The starting design is a 118-residue nanobody, modelled against the protein component of ribonuclease P from Actinomycetes.

Target: MLPPAARLRRRAEFAATTRGGRRAGRGSLVVHLAPPDGDATVPRVGFAVSRAVGNAVVRNTVRRRLRHLVRDRLDTLPDGSTLVVRALPAAAERTFQELARDLDAALTAAREPRRGGPRQPGRTGMKARRSGGAS

Starting nanobody: QVQLQESGGGLVQPGGSLRLSCAASGSIDLIIAMGWYRQVPGKERELVATILVTGKTNFADSARGRFTISRGNAKNTVYLQMNNLKPEDTAVYYCWSGDFDEIGRGTWGQGTQVTVSS

Residues are numbered sequentially along each chain, without an antibody numbering scheme. The nanobody's CDR1 lies along the target helix carrying R67, R71 and L74, while CDR2 reaches the target's V42, P43, D75 and D79. From CDR3, F100 sits among the target's V45, F47, R67, V70 and R71, and I103 meets its F14, R44 and T82.

Every structure and every verdict on binding here comes from computation, and none from measurement. Each variant changes the nanobody and is compared with the baseline, the best design up to that point.

We begin with I to K at position 32 and R to G at position 105. I32 rests against the target's L74, and R105 grazes its R10. The pair leaves the nanobody a far weaker predicted binder, with no reliable pose. Lysine may be unwelcome beside a leucine on an arginine-rich helix, though the two effects can't be separated.

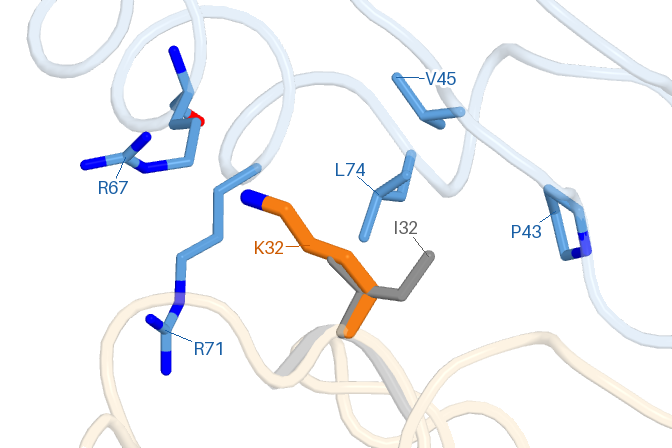
I to K at position 32, laid onto the baseline's pose near the target's V45, R71 and L74, with the old side chain gray, the new one orange and target residues blue. These views use one predicted model apiece and draw its polar contacts as dashes; the description keeps to bonds found in a majority of the models.

Next come I to L at position 31 and N to R at position 58. I31 skims the target's R71, and N58 leans on its T41. The predicted verdict on binding is strongly unfavorable. L31 makes a backbone hydrogen bond to R71, and R58 keeps T41 while adding a salt bridge to D79. Elsewhere, L30 loses the target's R67, but the contacts hardly explain so large a drop.

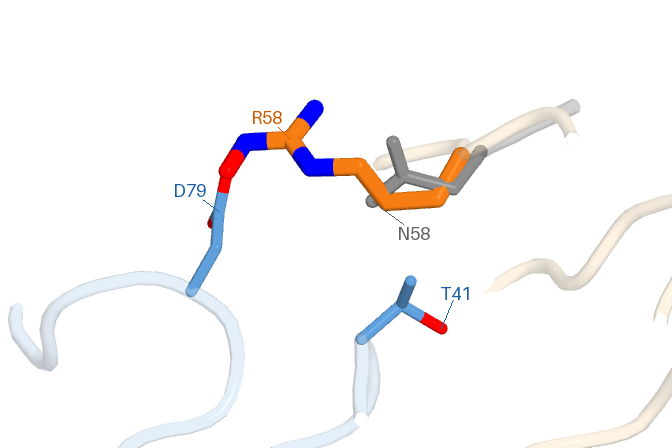
N to R at position 58, with the target's T41 and D79.

In CDR3, take G to R at position 104 and R to D at position 105. G104 brushes the target's E13 and R44, and R105 is at the fringe of R10. Should the nanobody carry both, its affinity is predicted to rise. R104 forms a salt bridge with the target's E13, and D105 forms one with its R9. Each now faces an opposite charge, a plausible source of the gain. This variant becomes the baseline.

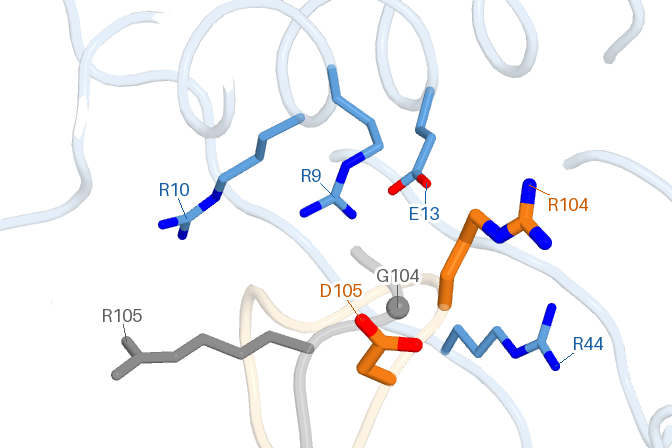
G to R at position 104 and R to D at position 105, with the target's R9, R10, E13 and R44.

The following variant has L to H at position 30 and T to E at position 54. L30 lies against the target's R67, and T54 hydrogen-bonds to its D75. These changes leave a much weaker binder in the prediction, and no trustworthy pose emerges. Glutamate could be repelled by D75, and histidine may be a poor substitute for leucine's nonpolar surface.

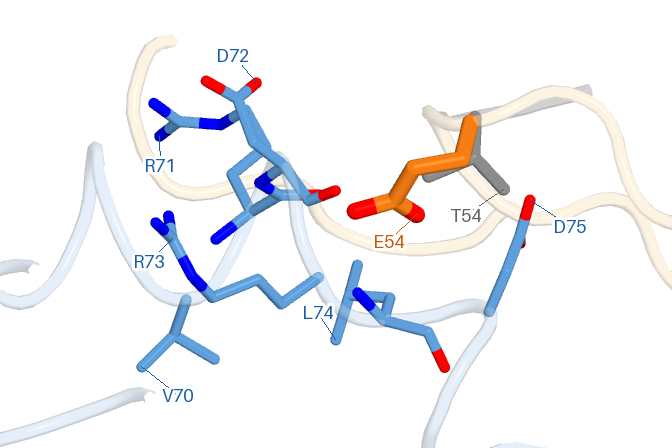
T to E at position 54, laid onto the baseline's pose near the target's R71, L74 and D75.

Now consider G to N at position 98 and E to Q at position 102, where neither old residue keeps steady contact with the target. Here the computed verdict is favorable. N98 grazes the target's P43 and R44, and Q102 its R44 and V45. The pose shifts, bringing T54 against the target's L74 and costing R104 its salt bridge to E13. The new side chains touch so lightly that the gain may come from this reseating. Both changes join the baseline.

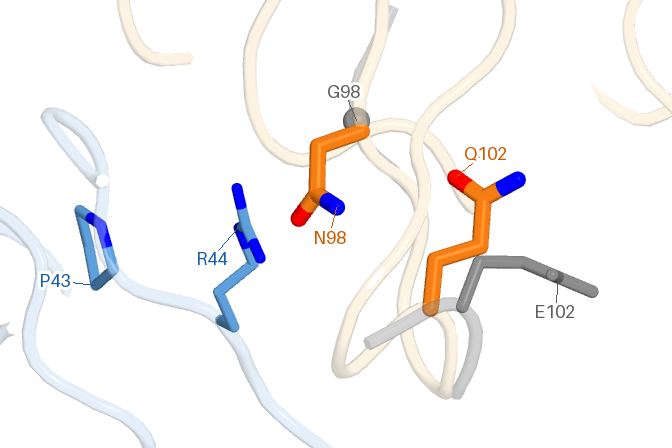
G to N at position 98 and E to Q at position 102, with the target's P43 and R44.

Another variant pairs A to L at position 33 with F to V at position 100. A33 touches the target's V42, and F100 fills the space among its V45, F47, R67, V70 and R71. With these changes, affinity is expected to fall steeply, and the complex can't be placed with confidence. Valine probably can't reach as far as the ring does, while leucine may crowd V42.

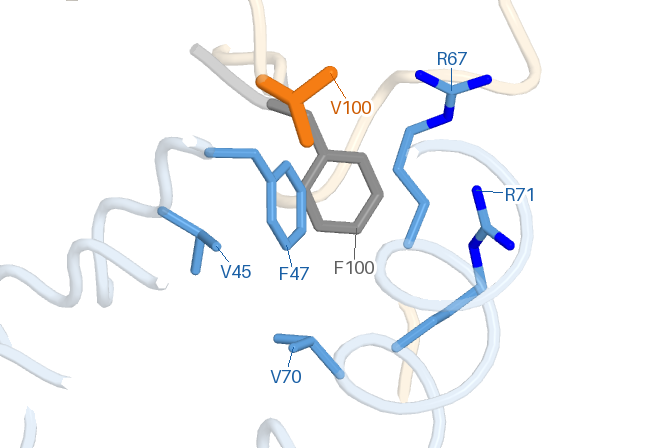
F to V at position 100, laid onto the baseline's pose among the target's V45, F47, R67, V70 and R71.

Then come V to E at position 53, N to M at position 58 and D to P at position 101. V53 rests on the target's R71, and N58 now only skims T41 and D79. D101 makes a salt bridge to the target's R10 and hydrogen bonds to the backbone of V45 and F47. The trio leaves a far weaker predicted binder, without a dependable pose. Proline has neither a charge nor a backbone NH, so it is a natural suspect, though it isn't tested alone.

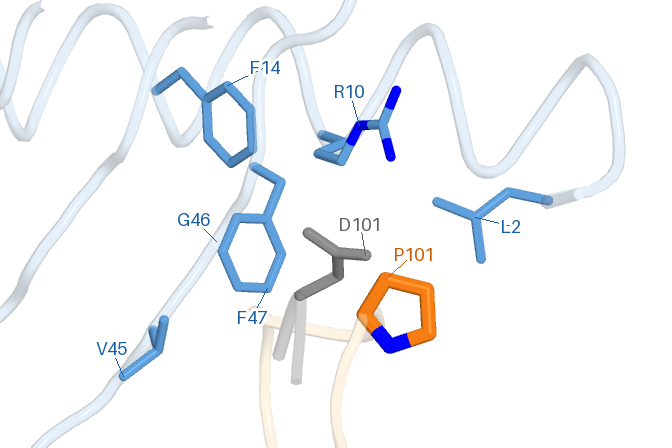
D to P at position 101, laid onto the baseline's pose near the target's R10, V45 and F47.

Back in CDR3, we have N to L at position 98, Q to E at position 102 and R to G at position 104. N98 and Q102 lightly touch the target strand around R44, and R104 lies against its E13. Looking at this set, the modelled verdict is heavily unfavorable. L98 settles against R44, E102 grazes V45, and G104 makes a backbone hydrogen bond to E13. Two changes restore starting residues, so the variant may be giving back earlier gains.

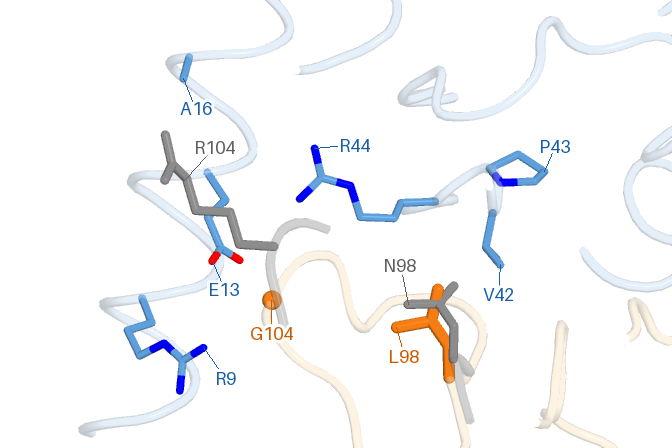
R to G at position 104 and N to L at position 98, with the target's E13, P43 and R44.

The next variant combines L to Y at position 30, L to I at position 52 and D to K at position 101. L30 meets the target's R67, L52 covers its V42 and P43, and D101 pairs with its R10. Should the nanobody carry all three, predicted affinity drops sharply. No convincing pose is found. Lysine would put a positive charge beside R10, a likely problem, although the other changes may contribute.

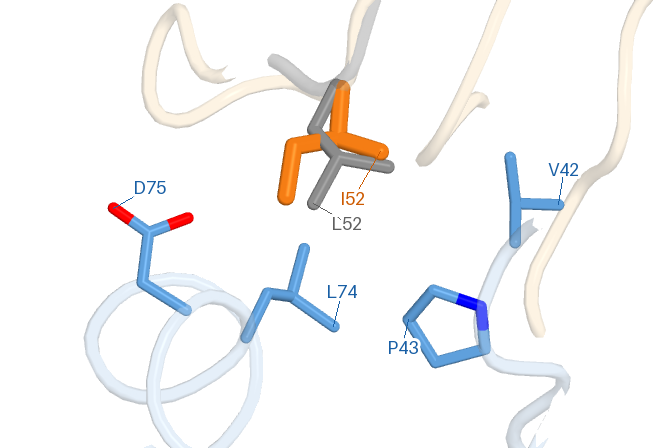
L to I at position 52, laid onto the baseline's pose near the target's V42 and P43.

Now take L to F at position 52, T to K at position 54 and Q to I at position 102. L52 sits on the target's V42 and P43, T54 contacts its L74 and D75, and Q102 brushes R44 and V45. The result is a much weaker predicted binder whose placement is uncertain. Lysine might seem a good partner for D75, but it and the phenylalanine may be too bulky here.

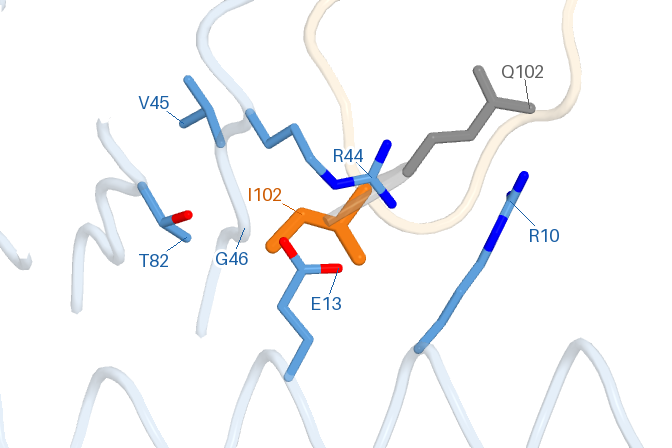
Q to I at position 102, with the target's R44, V45 and T82.

Then we have D to G at position 29, T to S at position 50 and N to Q at position 58. D29 makes a backbone hydrogen bond to the target's R71, T50 rests on V42, and N58 skims T41 and D79. The predicted verdict is unfavorable. G29 and S50 only graze their partners, though Q58 sits more firmly on T41 and R104 gains a backbone hydrogen bond to E13. The looser hold on R71 and V42 may outweigh those gains.

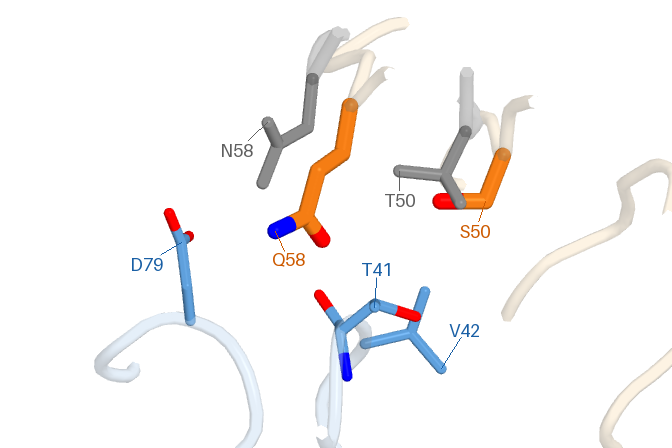
N to Q at position 58 and T to S at position 50, with the target's T41, V42 and D79.

Another pair is I to L at position 32 and F to Y at position 100. I32 now touches the target's V45 and L74, and F100 occupies the neighboring pocket. With both changes, affinity is predicted to fall. L32 keeps its partners, but Y100 holds V45, F47 and R67 while losing V70 and R71. D29 also loses its hydrogen bond to R71, and L52 slips off V42. The added hydroxyl or leucine's different branching may nudge the loops out of place.

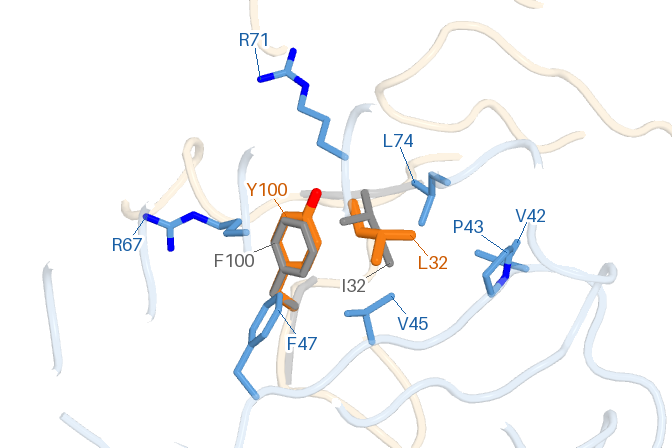
F to Y at position 100 and I to L at position 32, with the target's V45, F47, R67, R71 and L74.

Next are K to W at position 56, F to W at position 100 and D to W at position 101. K56 forms a salt bridge with the target's D79, F100 fills its pocket, and D101 bridges to its R10. The tryptophans leave a far weaker binder by prediction, with no credible pose. They remove both charge pairs and add considerable bulk, and either effect could be responsible.

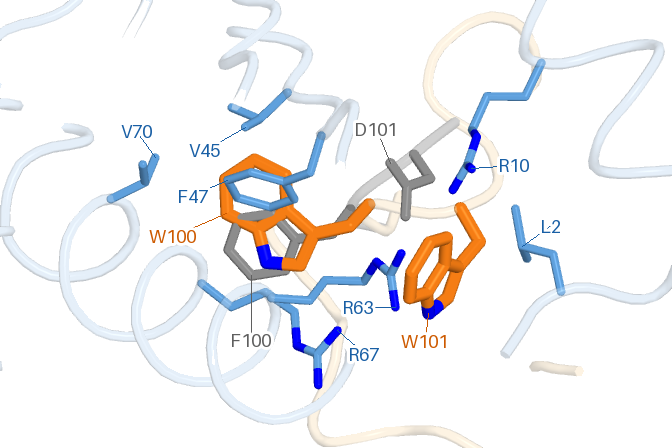
F to W at position 100 and D to W at position 101, laid onto the baseline's pose near the target's R10, V45, F47 and R67.

A related variant has I to L at position 32, T to S at position 54 and F to W at position 100. I32 and T54 both touch the target's L74, T54 bonds to its D75, and F100 lies between V45 and the helix. The computed verdict is strongly unfavorable. W100 keeps the ring's partners and reaches L74, which L32 loses, while S54 retains the bond to D75. Meanwhile D29, L30 and L52 lose their holds on the target's R71, R67 and V42, respectively. The larger ring may pry the other loops away, though I32L appears in both variants that lose the D29 and L52 contacts.

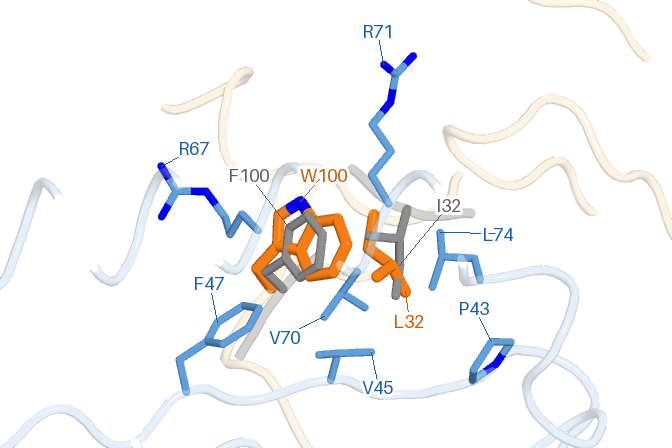
F to W at position 100 and I to L at position 32, with the target's V45, F47, R67, V70, R71 and L74.

Now come I to V at position 28, D to E at position 99 and I to L at position 103. I28 has no steady contact, D99 grazes the target's V45, and I103 lies against its E13, F14, V45 and T82, with a backbone hydrogen bond to R44. Should the nanobody carry these, its affinity is expected to rise. V28 and E99 touch no more than their predecessors, and L103 trades the hydrogen bond for packing against R44. D101 gains the target's F14 and R104 forms a salt bridge to D37, while F100 loses V70. CDR3 may be better seated, but no single change can take the credit. This is the new baseline.

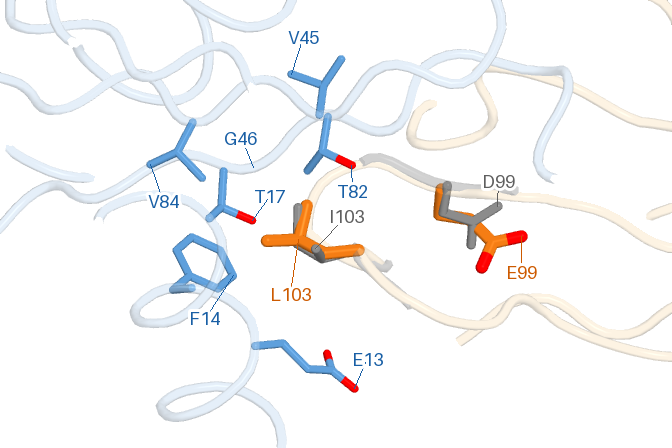
I to L at position 103 and D to E at position 99, with the target's E13, F14, V45 and T82.

Consider I to R at position 32 and D to Y at position 105. I32 contacts the target's V45 and L74, while D105 no longer has a steady partner. The pair leaves a much weaker predicted binder that finds no reliable pose. As with lysine earlier, a long, charged side chain at position 32 seems ill suited to this nonpolar patch, although both variants also alter position 105.

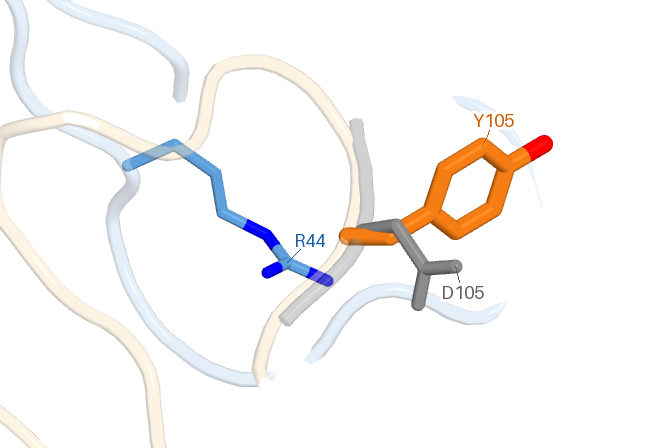
D to Y at position 105, laid onto the baseline's pose near the target's R44.

The next set is L to Y at position 30, K to L at position 56 and F to D at position 100. L30 rests on the target's R67, K56 pairs with its D79, and F100 contacts V45, F47, R67 and R71. The predicted verdict is very unfavorable, and the pose is unresolved. Despite the nearby arginines, aspartate probably can't replace a ring against V45 and F47, and leucine can't keep the salt bridge.

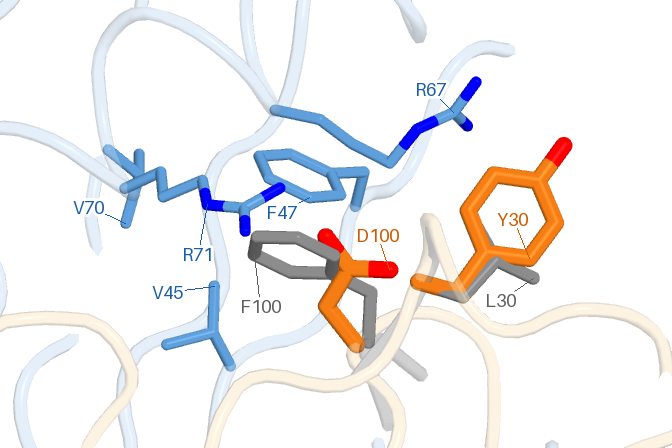
F to D at position 100 and L to Y at position 30, laid onto the baseline's pose near the target's V45, F47, R67 and R71.

Then take D to I at position 101 and L to I at position 103. D101 engages the target's R10, F14, V45 and F47, and L103 nestles among its E13, F14, R44, V45 and T82. With these changes, modelled affinity falls a long way. I101 keeps only the backbone bond to V45, I103 just skims E13 and R44, and R104 loses E13 and D37. N98 gains a hydrogen bond to the target's P43 backbone, and F100 regains V70. Since isoleucine fits at position 103 in earlier baselines, losing the aspartate is the likelier cause.

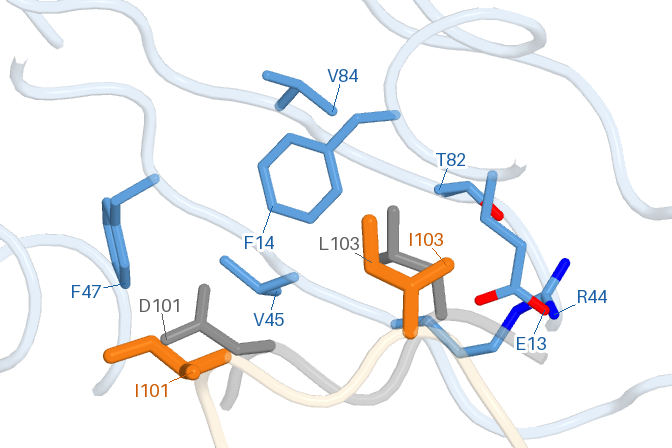
L to I at position 103 and D to I at position 101, with the target's E13, F14, R44, V45 and F47.

The best design overall carries V28, N98, E99, Q102, L103, R104 and D105. It is predicted to bind far better than the start, with a confidently modelled interface.

Final nanobody: QVQLQESGGGLVQPGGSLRLSCAASGSVDLIIAMGWYRQVPGKERELVATILVTGKTNFADSARGRFTISRGNAKNTVYLQMNNLKPEDTAVYYCWSNEFDQLRDGTWGQGTQVTVSS

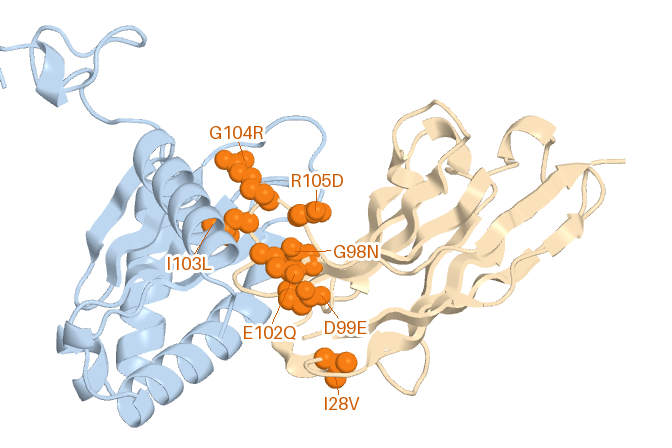
The whole final complex, with the target pale blue, the nanobody pale orange and side chains that differ from the start as orange spheres.

For this target, the predictions favor a nanobody built around CDR3. They favor phenylalanine at position 100 against the target's V45, F47, R67 and R71, and aspartate at position 101 to pair with R10 and bond to the strand's backbone. Beside them, leucine at position 103 covers the target's F14 and T82, and arginine at position 104 reaches its E13 and D37.

In the other loops, they favor aliphatic side chains at positions 30, 32 and 53 against the target's helix, with A33, T50 and L52 joining CDR3's W96 around its V42. T54 and K56 suit the target's acidic D75 and D79.

Because the changes come in groups, the warnings are inferences. The predictions disfavor replacing F100 or D101, putting a positive charge at position 32, and lengthening the side chain at position 54. The predicted gains all involve the CDR3 residues flanking F100 and D101, with that pair left intact.